The target was an anti-sigma regulatory factor, a serine/threonine protein kinase from Nocardiopsis, or possibly one domain of it.

Target sequence: MNQAIPRQSTPEGVTGRRTPTLQPPWRMRFEDSDRCGIVLGSDPRHVGIARDWAYRNARSPRRAAFPLVLAVSLLVTNAQQHSRSGDPGGTVRVTLHRKPHTYTLTVTDDGPRPDQPIRFPRPRKPTEPLEATGNGLLMLDELSVSWDWTGNAGESLTVRALIDRSGEQWAGAPSTKV

The site spanned helices and neighbouring loops. Target F66, L70, L138, M139 and W170 offered hydrophobic surface, while R62, R63, S73 and E142 offered charged or polar partners.

Starting design, a 73-residue minibinder: MRRRKKAFFENGGGFPEFFAVLSEFFTDEELVEVLIRILERMVKSGHLTPEEKEEDIELFKDYLRRQREREAQ

Co-folded model of the target and the binder:
Amino acid sequence: MNQAIPRQSTPEGVTGRRTPTLQPPWRMRFEDSDRCGIVLGSDPRHVGIARDWAYRNARSPRRAAFPLVLAVSLLVTNAQQHSRSGDPGGTVRVTLHRKPHTYTLTVTDDGPRPDQPIRFPRPRKPTEPLEATGNGLLMLDELSVSWDWTGNAGESLTVRALIDRSGEQWAGAPSTKV
Amino acid sequence: MRRRKKAFFENGGGFPEFFAVLSEFFTDEELVEVLIRILERMVKSGHLTPEEKEEDIELFKDYLRRQREREAQ
């Protein structure tokens, strides 16, 4: 009887096994050609990998793609800094769905660290003092059509952003000399 | 005397990450243009004063200038 040699498995599909040496990043598989995803690790250098991935998958001219790329950068950084995603073995899952006029971007973290207060994401209100960190959600509010989040207290948090794909909000004077 | 927390980009959410995202795609002039648009929206939404906007623009321009000086050496 020949032993079956396992093929490369996805991290989410390895039931009953532990493979601590299998490390992000890796691409997620989707049957829909307008959907794509990447799993990142806790390494801060993975933020740049996520930006490159987002730019290539935006399928849009440079100026139209920048809100998506910046949103990915802000959200992956936020996940690494404020959740277990930033701890050894942590992950950040990013998905993108391209629609005719919008992107739907999701970023999912590993959940809050156990010794920290449970907080849910929101932009700072104008009446609140400026915080030393966490201003990325203020920028996301300006970059997206809308955004929301899902997750139970103490568990993984998913931020979902709807981003205009046309580039018209960020179109300016001609990009040549002004 | 202004008792203030650092401006948005001074608090670690802006300059290196903003530069790293956009410098691969835009010229320095374009980077400043995009920054101004973002900051103007934040002023209109009340999250930033016009004075803080001008300070952040100057800090970013100084950052870009120093980066280009290092690259030219």

Binder V21, L22, F26, V34, I38 and M42 covered hydrophobic parts of the site. Binder E30 formed salt bridges with target R62 and R63, and binder R41 with target E142. All structures and binding changes described here were computed, not measured. Each variant was built from and compared with the reference, the best design so far, initially the starting design.

## Variant 1: N11A

N11A in the binder left predicted binding about as it was. This loop residue lay against target A132 both before and after, suggesting that the contact did not need the amide. The substitution was not kept.

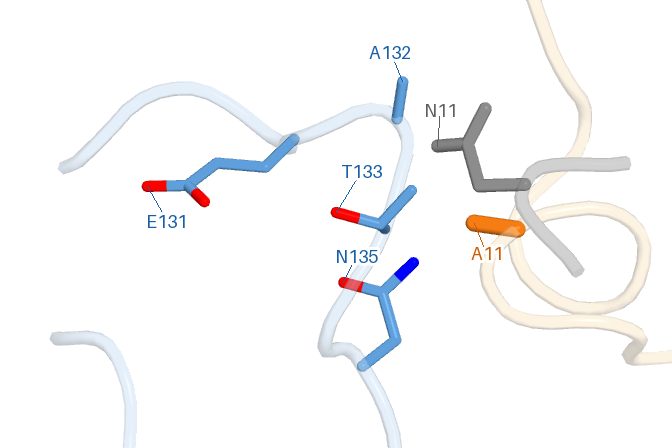
Binder N11A beside target E131, A132, T133 and N135, with the old side chain gray, the new one orange and target residues blue. The close-ups each come from a single predicted structure, whose polar contacts are dashed; a bond that most other predictions lack is treated as absent in the text.

## Variant 2: F8Y and E30Q

Adding F8Y and E30Q to the reference loosened its predicted grip. Binder F8, in a loop, had touched target N135, L138 and M139, while E30, in the binder's second helix, had paired with target R62 and R63. The variant could not be placed reliably. Either the added hydroxyl or the lost charge might have been responsible, and both substitutions were dropped.

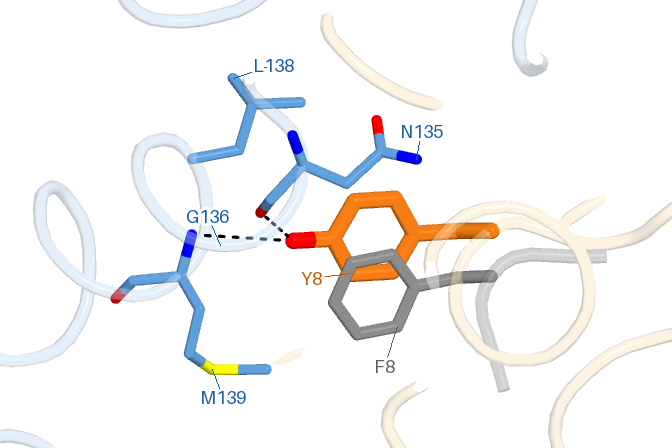
Binder F8Y beside target N135, G136, L138 and M139.

## Variant 3: E30K

For the E30K variant, predicted affinity declined, and the reference stood. No dependable arrangement emerged, but lysine would put a positive charge near target R62 and R63. Together with the previous variant, this suggested that those arginines favored an acidic partner.

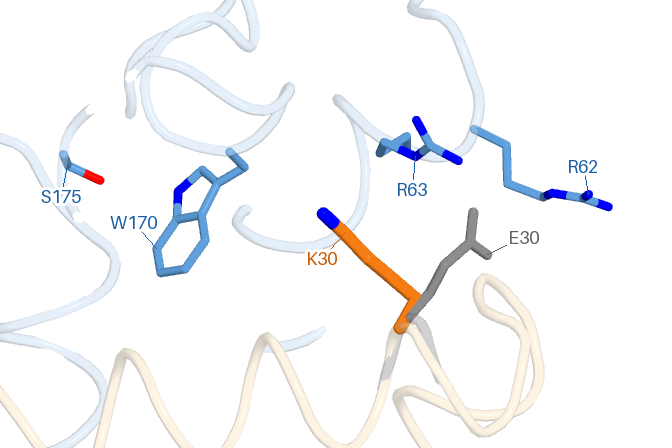
Binder E30K beside target R62, R63, W170 and S175.

## Variant 4: R41H

The binder with R41H roughly matched the reference in predicted binding and was not kept. From the second helix, arginine had formed a salt bridge with target E142 and leaned on W170. Histidine gave up both but hydrogen-bonded to E142. New contacts elsewhere, including binder F18 with target M139, may have compensated.

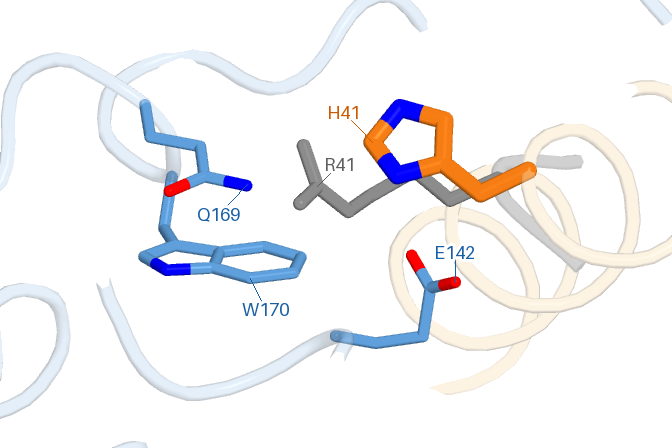
Binder R41H beside target E142, Q169 and W170.

## Variant 5: V21E

V21E was predicted to be affinity-neutral. In the binder's first helix, valine had rested against target R51, V69 and L70. Glutamate formed a salt bridge with R51, and the binder shifted, bringing its F18 and F19 onto target L74 and L70. The exchange apparently broke even, and valine stayed.

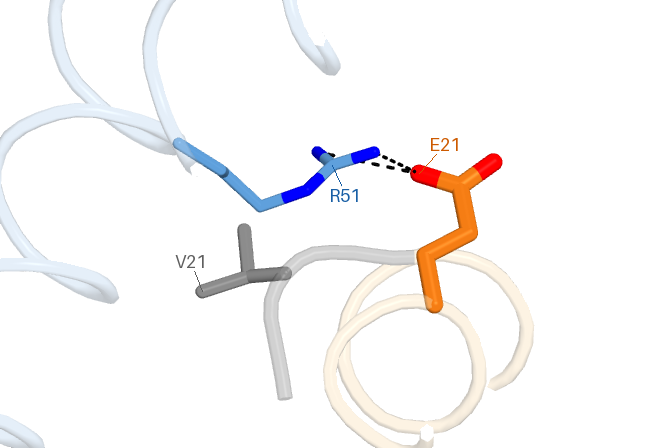
Binder V21E beside target R51, with the old binder laid onto the new pose.

## Variant 6: F8I

F8I in the binder left modelled binding essentially unchanged and was set aside. Isoleucine kept the contact with target L138, traded M139 for L130 and made a backbone hydrogen bond to N135, while hydrogen bonds to target R62 and R124 were lost elsewhere. An aromatic ring therefore seemed dispensable here.

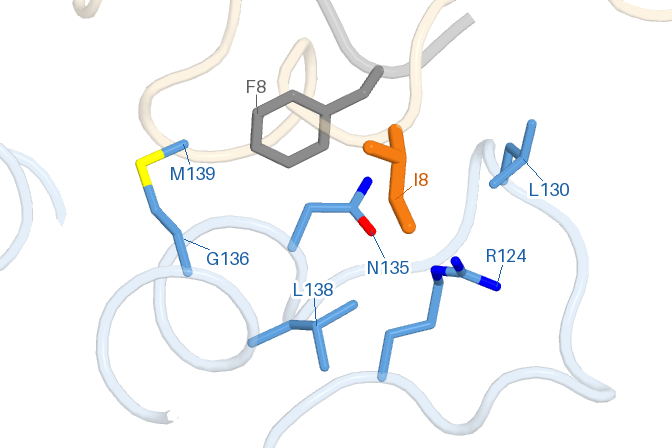
Binder F8I beside target L130, N135, L138 and M139.

## Variant 7: G46F

Grafting G46F onto the reference weakened its computed hold, so glycine stayed. This loop residue had only grazed target P126, and the variant gave no trustworthy placement. The ring may have lacked room, or the loop may have needed backbone angles that suit glycine.

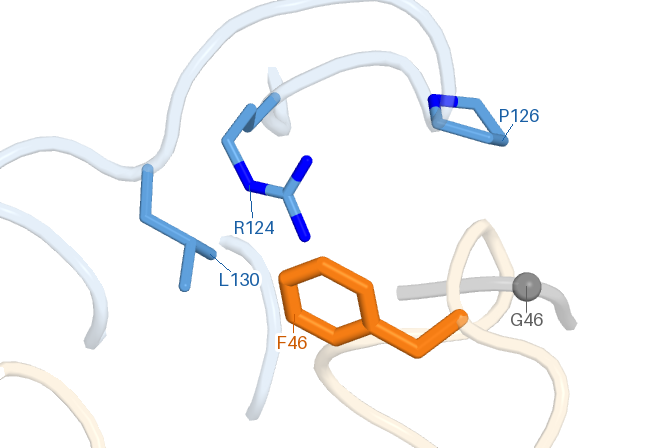
Binder G46F beside target R124, P126 and L130, with the variant laid onto the earlier design's pose.

## Variant 8: F9P and V21M

With F9P and V21M, predicted affinity fell, and neither was retained. Binder F9 had contacted target M139, and binder V21 had met target R51, V69 and L70. The new complex was too uncertain to interpret. Proline could have constrained its loop, or methionine could have crowded the helix contact, but the effects could not be separated.

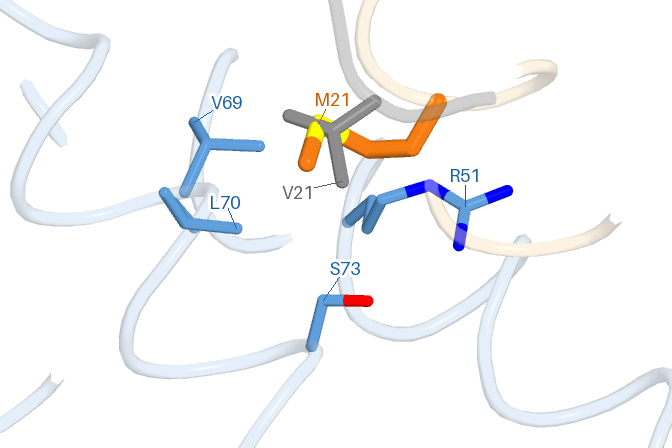
Binder V21M beside target R51, V69, L70 and S73.

## Variant 9: E17Q

The binder with E17Q was predicted to bind about as well as the reference, which stood. Glutamate in the first helix had hydrogen-bonded to target S73, whereas glutamine merely brushed target R51. That bond seemed to contribute little in this design.

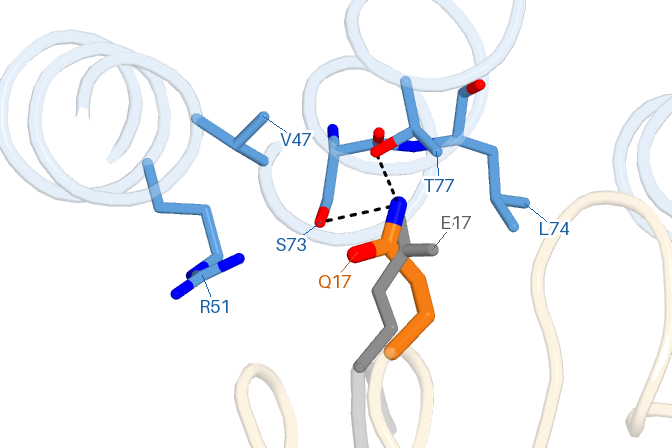
Binder E17Q beside target R51, S73, L74 and T77.

## Variant 10: F25L

F25L came out neutral for predicted affinity and was not adopted. Leucine in this loop still touched target R62 but lost Y55, and its backbone hydrogen bond moved from R62 to R63. The binder shifted, bringing its E17 against target T77 and ending a like-charge approach between binder E24 and target D52. Gains and losses may have cancelled.

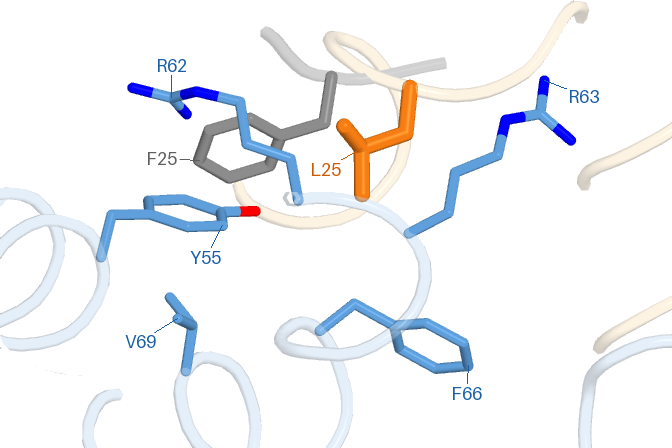
Binder F25L beside target Y55, R62, R63 and F66.

## Variant 11: G13S

G13S in the binder made no appreciable difference to predicted binding, and glycine stayed. Either residue in this loop only skimmed target L74, so the added hydroxyl apparently found no useful partner.

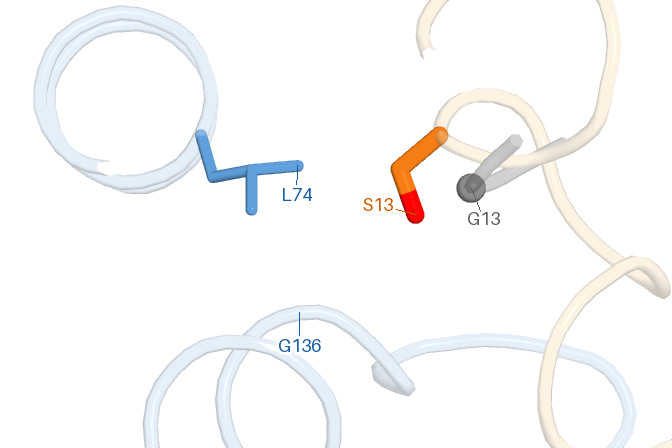
Binder G13S beside target L74 and G136.

## Variant 12: F25A and H47Y

Introducing F25A and H47Y greatly improved the predicted grip, and this variant became the reference. Binder H47 had lain along target R124, K125, P126 and L138. Tyrosine kept L138 and a backbone hydrogen bond to R124, reached P121 and R122, and hydrogen-bonded to D141. A ring tipped with a hydroxyl suits such a mix of nonpolar surface and carboxylate.

Binder A25 gave up target Y55, stayed against R62 and made a backbone hydrogen bond to R63. Binder E24 gained a salt bridge with target R62, and binder E17 reached target T77. Neither substitution was tested alone, so the gain belonged to the pair.

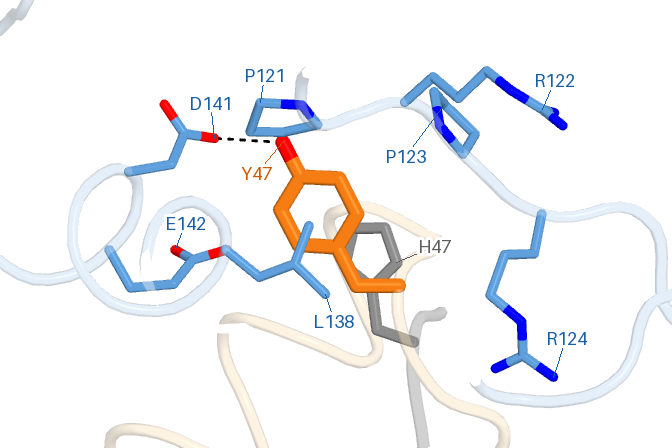
Binder H47Y beside target P121, R122, R124, L138 and D141.

## Variant 13: E17F

For the E17F variant, predicted affinity dropped sharply, and glutamate stayed. In the new reference, binder E17 hydrogen-bonded to target S73 and T77 and touched L74. The variant had no reliable bound arrangement. Phenylalanine's side chain cannot make those bonds and may also have been too bulky.

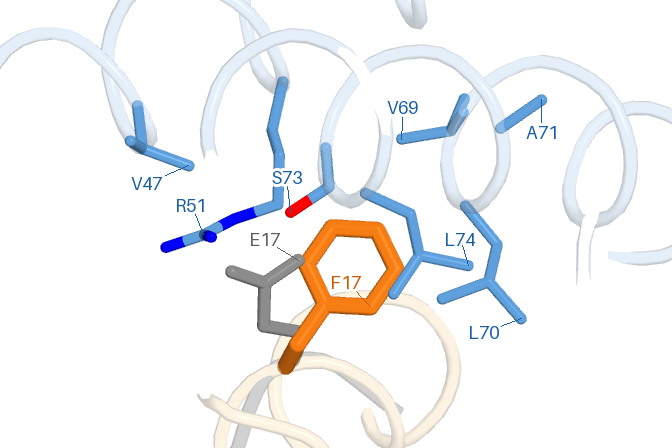
Binder E17F beside target R51, L70, S73 and L74, with the variant laid onto the earlier design's pose.

## Variant 14: V34I

The binder with V34I was predicted to outbind the reference and replaced it. Both side chains sat against target F66 from the second helix, and isoleucine's extra carbon may have filled the space better. Binder A25 and R37 gained packing with target R63 and A173, respectively, although binder F18 left target L70.

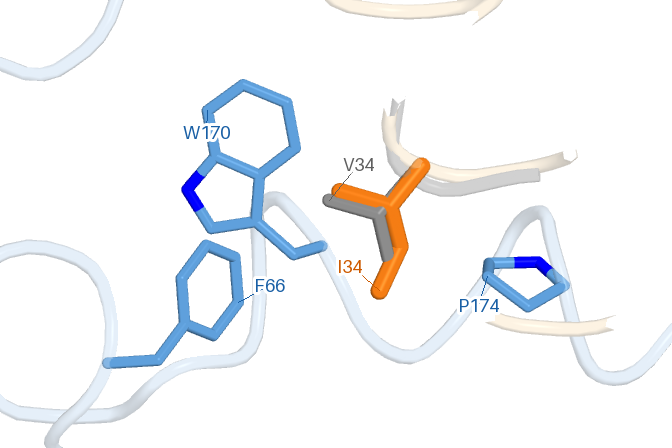
Binder V34I beside target F66, W170 and P174.

## Variant 15: E17N

E17N was predicted to be strongly affinity-reducing and was discarded. Asparagine kept the hydrogen bonds to target S73 and T77 and added one to R51. Elsewhere, binder Y47 lost target P121, while binder R41 regained its salt bridge with target E142. These contacts did not explain so large a loss. Length or charge may have mattered, though uncharged glutamine had been tolerated in the starting design.

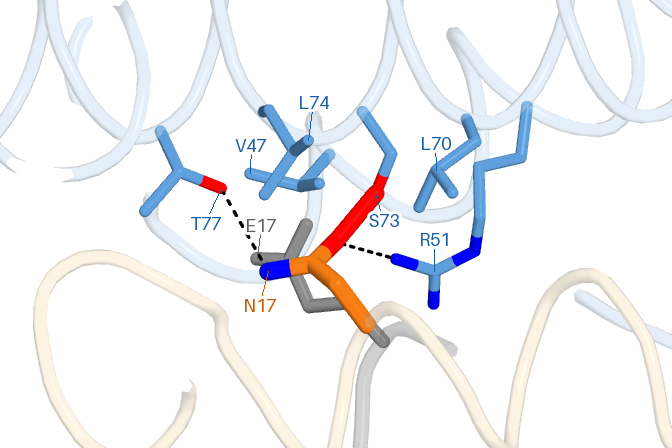
Binder E17N beside target R51, S73, L74 and T77.

## Variant 16: A25L and Y47H

A25L and Y47H in the binder greatly weakened predicted binding, and the reference stood. Histidine retained only target L138, losing the hydrogen bonds to D141 and R124. Leucine met target Y55 instead of R62 and R63. The binder shifted, and its E24 exchanged the salt bridge with target R62 for a likely repulsive approach to target D52. Both regions changed, so neither substitution could be blamed alone.

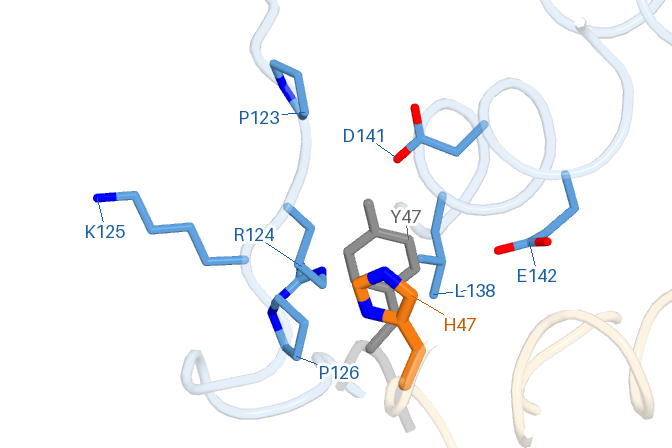
Binder Y47H beside target R124, L138, D141 and E142.

## Variant 17: N11A

Grafting N11A onto the current reference tightened its predicted grip, and the substitution was kept. Alanine preserved the backbone hydrogen bond to target N135, while neighbouring binder G12 gained backbone bonds with target N135 and G136. Binder F18 regained target L70, though some contacts with target M139 and A173 disappeared. The smaller side chain may have let the loop settle. Since N11A had been neutral earlier, its value appeared to depend on the surrounding design.

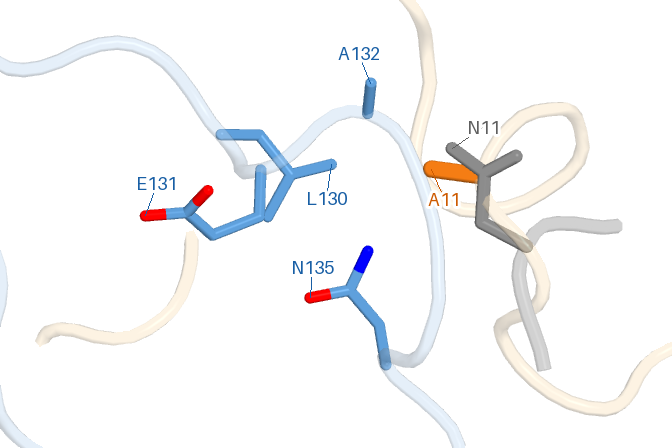
Binder N11A beside target L130, E131, A132 and N135.

## The resulting design

The best design carried N11A, F25A, V34I and H47Y. It had a confidently modelled interface and was predicted to bind far better than the starting design.

Final sequence: MRRRKKAFFEAGGGFPEFFAVLSEAFTDEELVEILIRILERMVKSGYLTPEEKEEDIELFKDYLRRQREREAQ

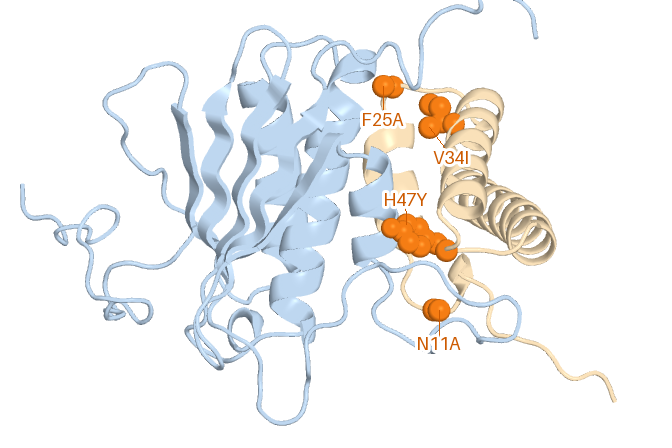
The whole final complex, with the target pale blue, the binder pale orange and side chains that differ from the start as orange spheres.

The predictions favored a hydrophobic centre with well-matched polar edges. Binder V21, L22, F26, I34 and I38 covered the surface around target F66 and W170, with isoleucine preferred to valine at 34. Binder F8 and M42 covered target L138. Around these, binder E17 met target S73 and T77, acidic binder E24 and E30 paired with target R62 and R63, and binder R41 and S45 engaged target E142.

In the binder's loops, the predictions favored tyrosine at 47, reaching target D141, together with a small alanine at 25. Alanine at 11 helped once the other substitutions were present. The predictions argued against lysine at binder position 30, a bulky ring at 46, and phenylalanine or asparagine at 17, as well as the pairs F8Y with E30Q, F9P with V21M, and A25L with Y47H.